# Antibody edits against a MOSC domain protein

The target is a MOSC domain-containing protein from unclassified Candidatus Eisenbacteria, and the sequence may cover only one domain. The site comprises helical segments and the loops beside them, mixing charged and nonpolar side chains.

Target sequence: MTPTVVALHLSSASRAPLRRVEQADALLDRGLEGDRHAKPGSRRSVLLMEQEVLGDLGLAAGDVREQVTVRGLDLGALAAGARLRVGGALLEVSEPCAPCARMDELRPGLRAAIAGRRGRFVRVVGAGRIAVGDGLVLQPPG

Starting antibody Fv: VH: QVQLQESGPGLVKPSQTLSLTCTVSAYSISDVGIWNWIRQHPGKGLEWIGYIFGNGITFYNPSLKSRVTISRDTSKNQFSLKLSSVTAADTAVYYCAREYLRSPFGSWGQGTTLTVSS VL: DIQMTQSPSSLSASVGDRVTITCRASQNVYGYLAWYQQKPGKVPKPLIYSASTLQSGVPSRFSGSGSGTDFTLTISSLQPEDVATYFCHQGYRGRHTFGAGTKLELK

A model of the two together, with the target as the first chain:
Amino acid sequence: MTPTVVALHLSSASRAPLRRVEQADALLDRGLEGDRHAKPGSRRSVLLMEQEVLGDLGLAAGDVREQVTVRGLDLGALAAGARLRVGGALLEVSEPCAPCARMDELRPGLRAAIAGRRGRFVRVVGAGRIAVGDGLVLQPPG
Amino acid sequence: QVQLQESGPGLVKPSQTLSLTCTVSAYSISDVGIWNWIRQHPGKGLEWIGYIFGNGITFYNPSLKSRVTISRDTSKNQFSLKLSSVTAADTAVYYCAREYLRSPFGSWGQGTTLTVSS
Amino acid sequence: DIQMTQSPSSLSASVGDRVTITCRASQNVYGYLAWYQQKPGKVPKPLIYSASTLQSGVPSRFSGSGSGTDFTLTISSLQPEDVATYFCHQGYRGRHTFGAGTKLELK
């Protein structure tokens, strides 16, 4: 299966409903334009999440408040520092997202069930536009 | 393609414990996943019994919780239902099902009829 | 628990008719709403998930609409093979409940 962006979401405020968008501008060393997590120097500005894991746990895109929902890519297999070309943007993989107690608010037992599969943070290392339907391509080292 | 198949005794006497097993193929139950038991009384609607996550955590319908145990055997890729203290009201077709996305139960077993009769 | 009130309990319609079945939840189900078709002696078959998304392989004459608490399944042009009982289902927070069903018959 070809790695593909299947959804994009932006957050304007903590705990506010996410806004689903069809495209977003990735800003160098910040995040996605219009998203509250877009801050200079952050290693946690953009969260990727696998649609397959969401589906298997009875969830839909955006339910765990991720910015980029992806299909066909094993996020856990990516090394920290790996780079992904995503549409016009270049993203660098940082750390795993740890599940928090809010997971159990979505569904009792979810925090434990999603452990290790709760998504992966990336930072923007090349600016560009990301759109639903864009591919994700792992870049060679260097 | 995930396939599910129920198995069990077909007939159980009142006050006994029914025990059903769902065998899952073409997908491992031991990782992520939500594995459900659902029943349907003759000519009636559907009633959700409970589920087990791939990691073993369970959640039950409150109306049945005091009588229900759902468990898994990852070595056989199976999950099971025990319902204690059965009465004629527990006579139904019992289904196992895999939950996917925001609903639905996208994969169902063929169902197994369980009759509670003296 | 979230109660699902489904109406009508039964209906008769002719081939080619537009058929509408409704389901009302006692509280917001946040898009965790599905529709199933069940023919006698068969397992329930999913038709619609997330309130309005058609399951793969389901004919386009089926559609789902609604949000919050009020939901509708529509068959735009009834076919003889659509004779069945239809159920709605909510799964918000992993607490599943079903409507009582609507038995659809041909006139």
């Amino acid at each position: 299966m070809t790695p593909t962006v299947v959804a994009l979401h932006l957050s304007s405020a903590s705990r506010a409903p996410l806004r689903r968008v069809e495209q977003a501008d990735a800003l160098l060393d910040r995040g996605l334009e219009g998203d509250r997590h877009a801050k200079p120097g952050s290693r946690r500005s953009v969260l990727l999440m696998e649609q397959e894991v969401l589906g298997d746990l009875g969830l839909a895109a955006g339910d765990v408040r991720e910015q980029v929902t992806v299909r066909g890519l094993d996020l856990g297999a990516l090394a920290a520092g790996a780079r992904l070309r995503v549409g016009g943007a270049l993203l660098e993989v940082s750390e795993p997202c740890a599940p928090c107690a809010r997971m159990d608010e979505l569904r009792p037992g979810l925090r434990a069930a999603i452990a290790g599969r709760r998504g992966r943070f990336v930072r923007v290392v090349g600016a560009g536009r990301i759109a639903v339907g864009d591919g994700l391509v792992l870049q060679p080292p260097g | 393609q995930v396939q599910l198949q129920e198995s069990g005794p077909g007939l159980v006497k009142p006050s006994q414990t029914l025990s059903l097993t769902c065998t899952v193929s073409a997908y491992s139950i031991s990782d992520v996943g939500i594995w459900n038991w659902i029943r349907q009384h003759p000519g009636k609607g559907l009633e959700w019994i409970g589920y087990i996550f791939g990691n073993g955590i369970t959640f039950y319908n409150p109306s049945l919780k005091s009588r229900v145990t759902i468990s898994r055997d990852t070595s056989k890729n199976q999950f099971s239902l025990k319902l204690s203290s059965v009465t004629a009201a527990d006579t139904a077709v019992y289904y196992c099902a895999r939950e996917y996305l925001r609903s639905p139960f996208g994969s169902w077993g063929q169902g197994t009829t369980l009759t509670v009769s003296s | 628990d979230i109660q699902m009130t489904q109406s009508p309990s039964s209906l008769s319609a002719s081939v080619g008719d537009r058929v509408t079945i409704t389901c009302r939840a006692s509280q917001n189900v946040y898009g965790y709403l599905a529709w199933y078709q069940q023919k006698p002696g068969k397992v329930p078959k999913p038709l619609i998930y997330s309130a309005s998304t058609l399951q793969s392989g389901v004919p386009s004459r089926f559609s789902g609409s609604g949000s919050g608490t009020d939901f509708t399944l529509t068959i735009s042009s009834l076919q003889p093979e659509d004779v069945a009982t239809y159920f709605c289902h909510q799964g918000y927070r992993g607490r599943h409940t079903f409507g009582a069903g609507t038995k659809l018959e041909l006139k």

H: and L: mark heavy- and light-chain residues, unprefixed residues belong to the target, and numbering is sequential along each chain. All structures, and every gain, loss or neutral effect, are computed rather than measured. Each mutant is compared with the parent sequence, the best design so far.

## Contacts around Leu57 and Arg107

The first mutant combines H:p.Phe53Ile and H:p.Arg102Tyr. H:Phe53 rests against Leu57, Arg107, Gly109 and Ala113, while H:Arg102 lies along Leu59 and Ala60 and forms a salt bridge with Asp63. The mutant is predicted to bind far worse. No reliable complex emerges, and losing either the broad ring or the charge could be responsible.

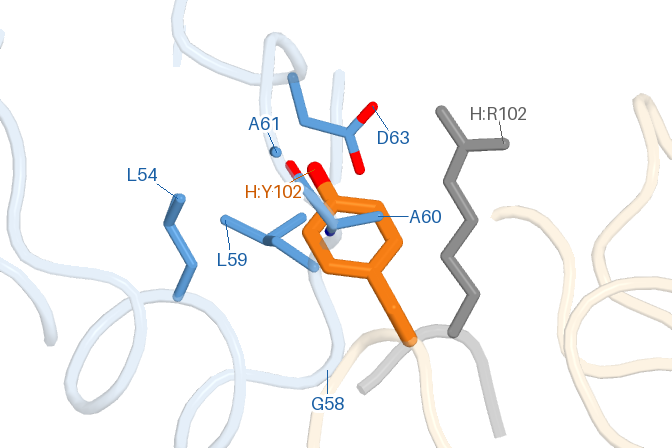
H:p.Arg102Tyr overlaid on the parent pose near Leu59, Ala60 and Asp63, with the old side chain gray, the new one orange and target residues blue. Each close-up shows one of several predicted models, with close polar atoms joined by dashes; the text follows the consensus of the predictions, so the two can differ.

H:p.Val32Phe, H:p.Glu99Leu and H:p.Leu101Gln alter, respectively, packing on Asp56 and Leu57, a salt bridge to Arg107, and packing and a backbone hydrogen bond at Gly55. Predicted affinity is essentially unchanged, so the parent sequence stays. H:Leu99 only grazes Arg107, H:Gln101 keeps the Gly55 contacts, and the H:Phe32 backbone bonds to Asp56. H:Tyr27 loses its bond to Asp56, and H:Tyr51 switches from Arg107 to the Pro108 backbone. New packing on Gly109 and Ala113 may help offset the losses.

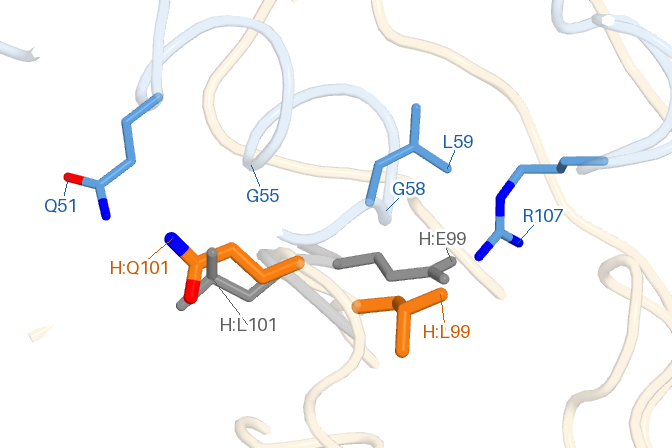
H:p.Leu101Gln and H:p.Glu99Leu with Gly55 and Arg107.

H:p.Tyr51Glu and L:p.Arg93Asn replace residues that pack against and hydrogen-bond to Arg107 and Glu105, respectively, the latter through its backbone. This is expected to be a much weaker binder. Its placement is uncertain, but both new side chains are shorter and may fall short of their partners.

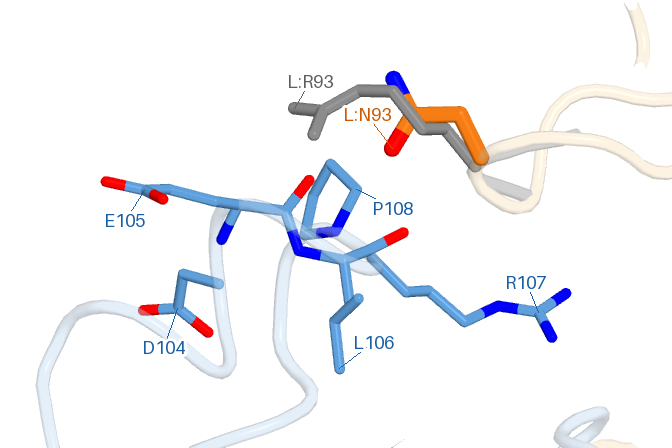
L:p.Arg93Asn overlaid on the parent pose beside Glu105 and Pro108.

## Gly55, Asp56 and the adjoining loops

H:p.Tyr27Arg changes a hydrogen-bond partner of Asp56, and H:p.Leu101Tyr changes a residue bound to Gly55. Together they are expected to enhance affinity greatly, and this mutant becomes the parent sequence. H:Arg27 forms a salt bridge with Asp56, while H:Tyr101 preserves the packing and backbone bond. The new charge pair is a plausible cause, although the edits are not separated.

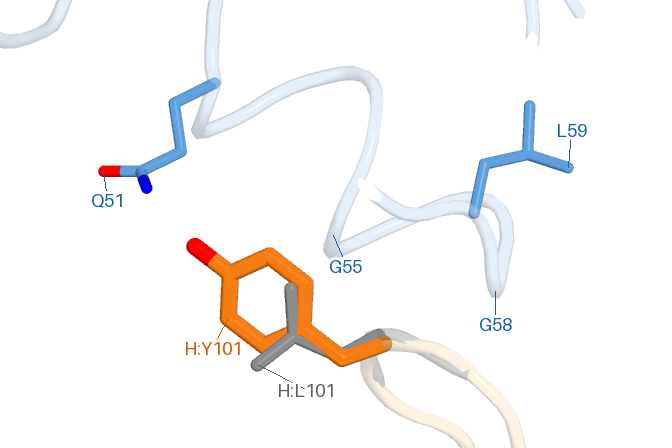
H:p.Leu101Tyr beside Gln51 and Gly55.

Next come H:p.Asn55Val, H:p.Phe59Leu and H:p.Arg102Asn. The original residues bond to the Ala112 backbone, cover Pro108, and engage Ala60 and Asp63, respectively. The mutant is predicted to bind much worse, with no dependable pose. Valine has no hydrogen-bonding side chain, leucine no ring and asparagine no charge, so any of them might contribute.

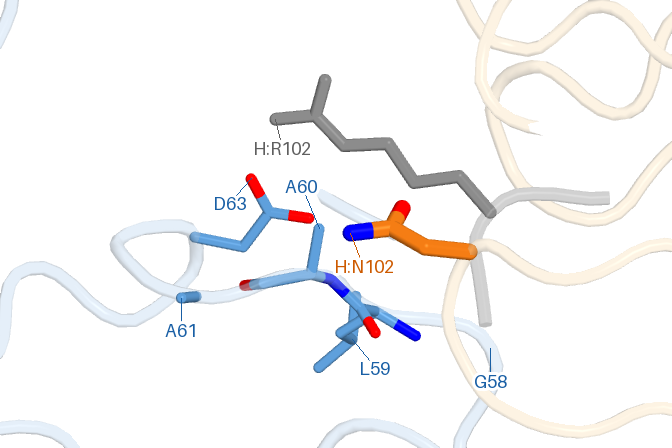
H:p.Arg102Asn overlaid on the parent pose near Ala60 and Asp63.

H:p.Phe53Leu alters the packing on Leu57, Gly109 and Ala113, and H:p.Glu99Ile removes the carboxylate paired with Arg107. These edits are expected to reduce affinity sharply, and the complex cannot be placed with confidence. Because leucine at H:99 was tolerated in another combination, suspicion leans toward the lost ring, though branched isoleucine could also fit poorly.

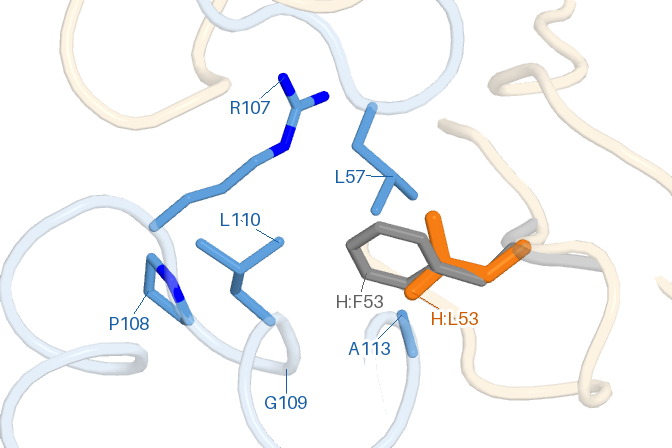
H:p.Phe53Leu overlaid on the parent pose among Leu57, Gly109 and Ala113.

H:p.Phe59Tyr adds a hydroxyl to the ring over Pro108, while L:p.Tyr32Glu replaces a residue that, in this parent sequence, hydrogen-bonds to Asp63. A far weaker binder is expected. H:Tyr59 still covers Pro108 and H:Tyr51 gains a bond to its backbone, but L:Glu32 finds no stable partner. Trading a hydrogen-bond donor for an acid near Asp63 is the likelier cost.

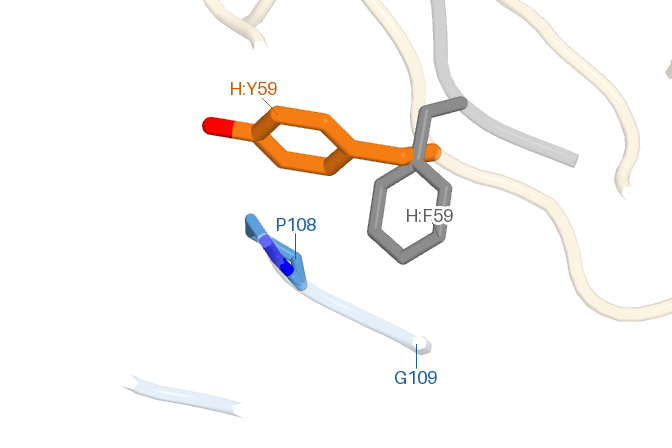
H:p.Phe59Tyr with Pro108 and Gly109.

H:p.Tyr100Arg and H:p.Tyr101Glu replace neighboring rings in the third heavy-chain loop, the first against Gly55 and Asp56, the second against Gly55 with a backbone bond. This mutant is predicted to bind better and is carried forward. H:Arg100 stays on Gly55 and adds a salt bridge to Asp56. H:Glu101 keeps the backbone bond and lies along Leu59 and Ala60, while L:Arg93 gains packing on Pro108. More positive charge at Asp56 may help again.

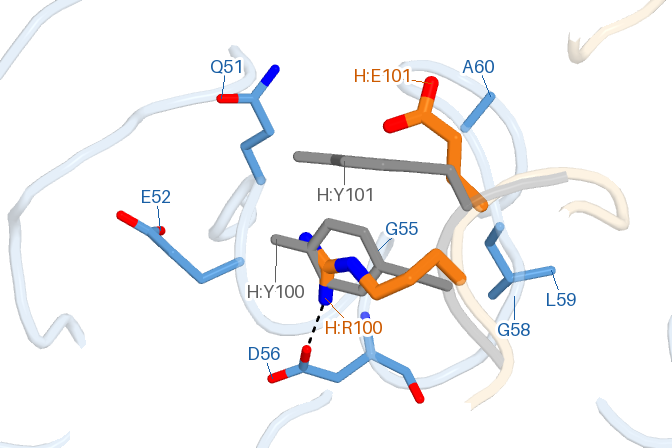
H:p.Tyr101Glu and H:p.Tyr100Arg with Gly55, Asp56, Leu59 and Ala60.

## Both chains across the site

L:p.Tyr32His, L:p.Arg93Glu and L:p.Gly94Trp affect the bond to Asp63, the contacts with Glu105 and Pro108, and a marginal contact with Arg107, respectively. The combination is expected to reduce affinity substantially. L:Trp94 reaches Gly58, Leu59 and Arg107 and bonds to the Leu106 backbone, but L:His32 and L:Glu93 disengage. The added surface apparently cannot compensate, and Glu105 may repel the new acid.

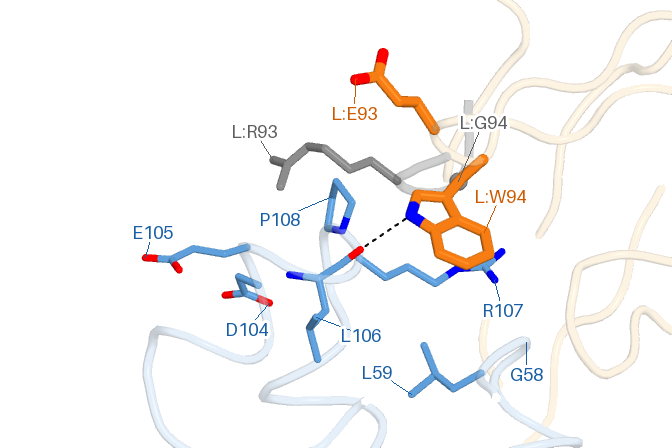
L:p.Gly94Trp and L:p.Arg93Glu near Leu59, Glu105, Arg107 and Pro108.

Another mutant carries H:p.Asp31Gly, H:p.Glu101Tyr and H:p.Pro104Val. H:Asp31 pairs with Arg117, H:Glu101 contacts Gly55, Leu59 and Ala60, and H:Pro104 has no lasting target contact. It is expected to be a stronger binder and becomes the parent sequence. The Arg117 salt bridge and the backbone bond to Gly55 disappear, H:Tyr101 packs on Gln51 and Gly55, and H:Val104 remains uninvolved. H:Arg102 and H:Ser103 gain backbone bonds to Leu59 and Gly58, respectively, and H:Ser103 also bonds to Arg107. Removing proline may let the loop settle closer, though no edit is isolated.

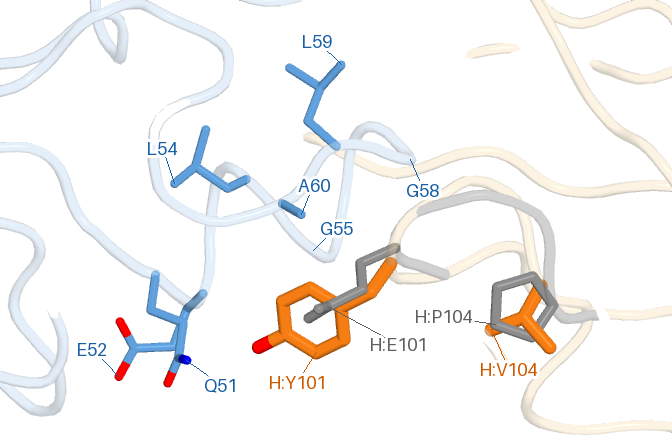
H:p.Glu101Tyr and H:p.Pro104Val near Gln51, Gly55, Gly58 and Leu59.

H:p.Glu99Asp shortens the acid paired with Arg107, H:p.Tyr101Arg replaces the ring on Gln51 and Gly55, and L:p.Arg93Pro replaces the side chain on Glu105 and Pro108. The mutant is predicted to bind far worse. Without a trustworthy pose the cause stays open, although proline cannot match arginine's reach and may distort its loop.

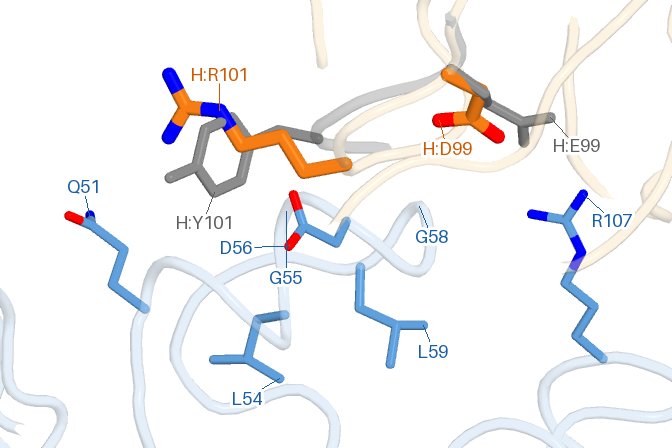
H:p.Tyr101Arg and H:p.Glu99Asp overlaid on the parent pose near Gln51, Gly55 and Arg107.

H:p.Arg100Val changes a residue engaging Gly55 and Asp56, and L:p.Gly94Trp enlarges one that just brushes Arg107. This pair is expected to reduce affinity markedly. H:Val100 loses the salt bridge and scarcely reaches the target. L:Trp94 packs on Arg107 and Pro108, while L:Arg93 loses its bond to Glu105 and its packing on Pro108. Lost charge and crowding by tryptophan could both matter.

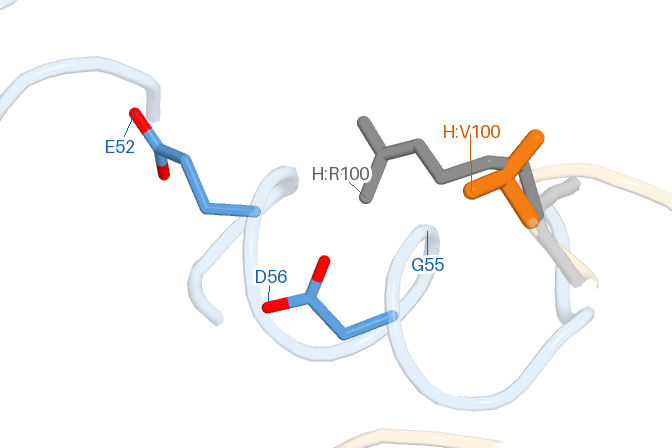
H:p.Arg100Val with Glu52, Gly55 and Asp56.

## Heavy-chain loops from Gln51 to Ala112

H:p.Arg98Leu removes a salt-bridge partner of Asp56, and H:p.Tyr101Phe takes the hydroxyl off the ring on Gln51 and Gly55. The mutant is predicted to bind about as well as the parent sequence, which is retained. H:Leu98 makes no lasting contact, and H:Phe101 packs as tyrosine did. H:Arg27 and H:Arg100 may already satisfy Asp56.

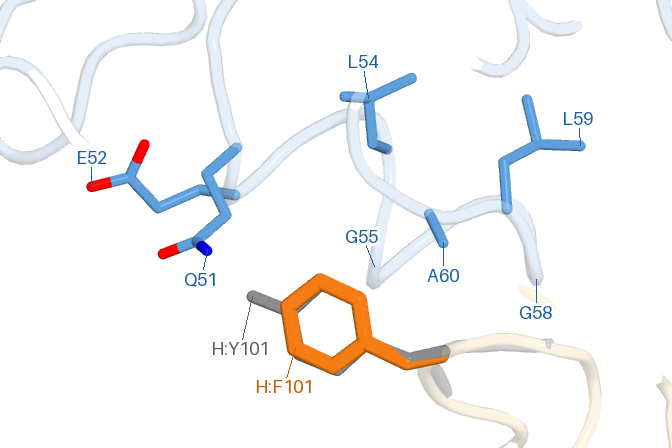
H:p.Tyr101Phe beside Gln51 and Gly55.

H:p.Tyr101Phe returns alongside H:p.Ser103Phe, which replaces a residue bonded to the Gly58 backbone and Arg107. A much weaker binder is expected. H:Phe103 keeps the backbone bond but only packs on Arg107, and H:Phe101 trades its packing for a backbone bond to Gly55. H:Arg102 loses its Leu59 bond and Asp63 salt bridge. Since H:Phe101 was tolerated before, bulk at H:103 probably disturbs the loop.

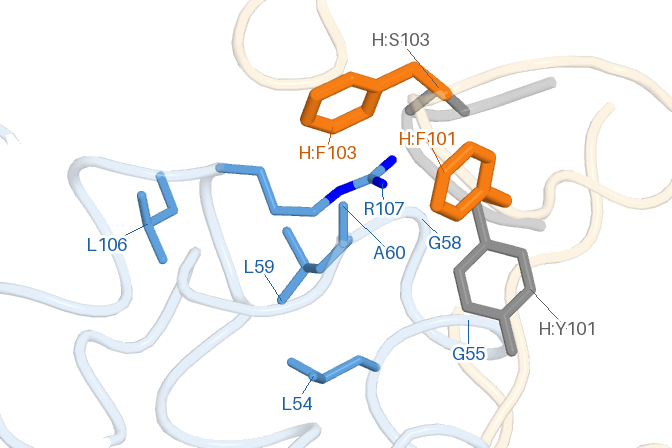
H:p.Tyr101Phe and H:p.Ser103Phe with Gly55, Gly58 and Arg107.

H:p.Arg27Lys alters a partner of Asp56, while H:p.Arg102Asp reverses the charge of a residue engaging Gly58, Leu59, Ala60 and Asp63. This mutant is predicted to bind worse. H:Lys27 keeps its salt bridge. H:Asp102 retains the backbone bonds but loses the Ala60 packing and sits near Asp63, making repulsion the likelier explanation.

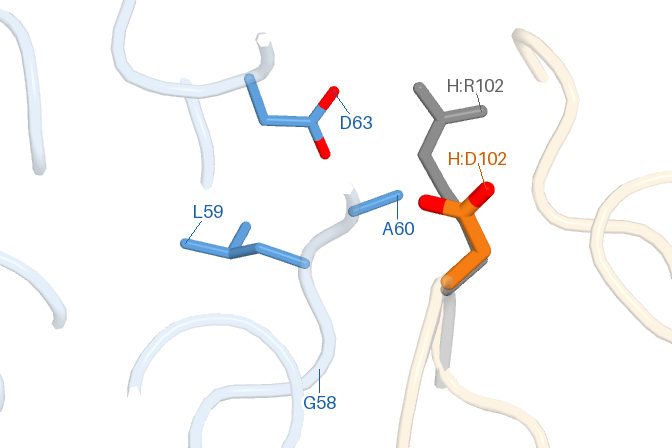
H:p.Arg102Asp with Gly58, Leu59, Ala60 and Asp63.

H:p.Gly33Asp and H:p.Ile57Leu change residues in only faint contact, the former with Asp56 and Leu57, the latter with Ala112. They are expected to reduce affinity severely. No credible pose is available to explain this, though aspartate might crowd the loop or repel Asp56.

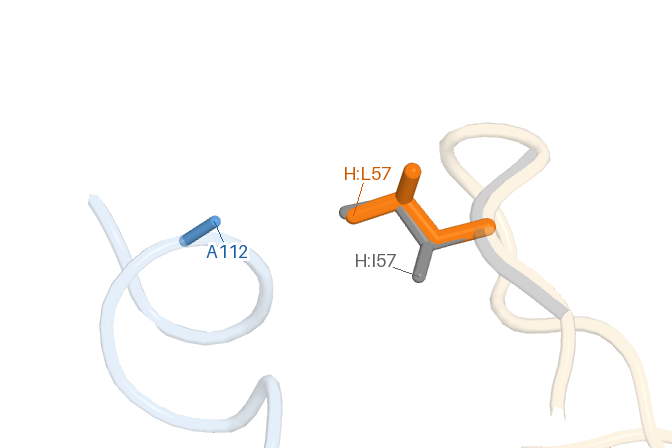
H:p.Ile57Leu overlaid on the parent pose beside Ala112.

## The interface as a whole

The best design carries H:p.Tyr27Arg, H:p.Asp31Gly, H:p.Tyr100Arg, H:p.Leu101Tyr and H:p.Pro104Val. It is predicted to bind far better than the starting antibody, with a confidently modelled interface.

Final sequence: VH: QVQLQESGPGLVKPSQTLSLTCTVSARSISGVGIWNWIRQHPGKGLEWIGYIFGNGITFYNPSLKSRVTISRDTSKNQFSLKLSSVTAADTAVYYCARERYRSVFGSWGQGTTLTVSS VL: DIQMTQSPSSLSASVGDRVTITCRASQNVYGYLAWYQQKPGKVPKPLIYSASTLQSGVPSRFSGSGSGTDFTLTISSLQPEDVATYFCHQGYRGRHTFGAGTKLELK

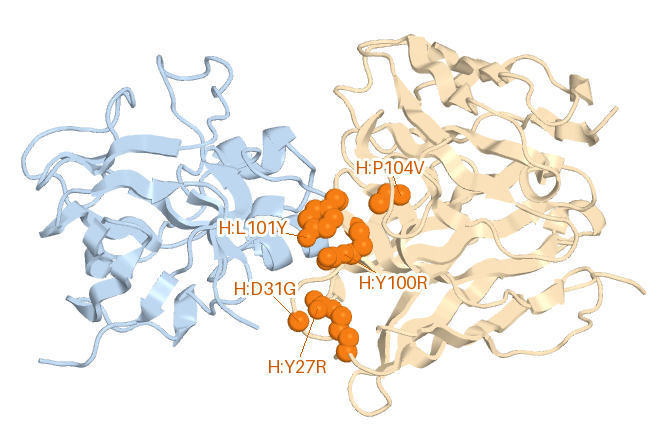
The final complex, with the target pale blue, the binder pale orange and side chains differing from the start as orange spheres.

The predictions favor positive charge facing the target's aspartates: H:Arg27 and H:Arg100 at Asp56, where H:Arg98 then appears replaceable, and H:Arg102 at Asp63. They also favor keeping aromatic rings at H:Phe53 over Leu57, H:Tyr51 against Arg107 and H:Phe59 over Pro108, along with the long L:Arg93 beside Glu105. H:Glu99 pairs with Arg107, but that salt bridge seems less essential.

Backbone bonds from H:Arg102 and H:Ser103 hold the Gly58–Leu59 loop, which appears to suit a small polar residue at H:103 and perhaps no proline at H:104. H:101 accepts varied side chains. The predictions argue against acids near Asp56, Asp63 or Glu105, replacing L:Tyr32, and bulk at H:103 or L:94. Because every mutant combines edits, these single-position preferences remain inferences.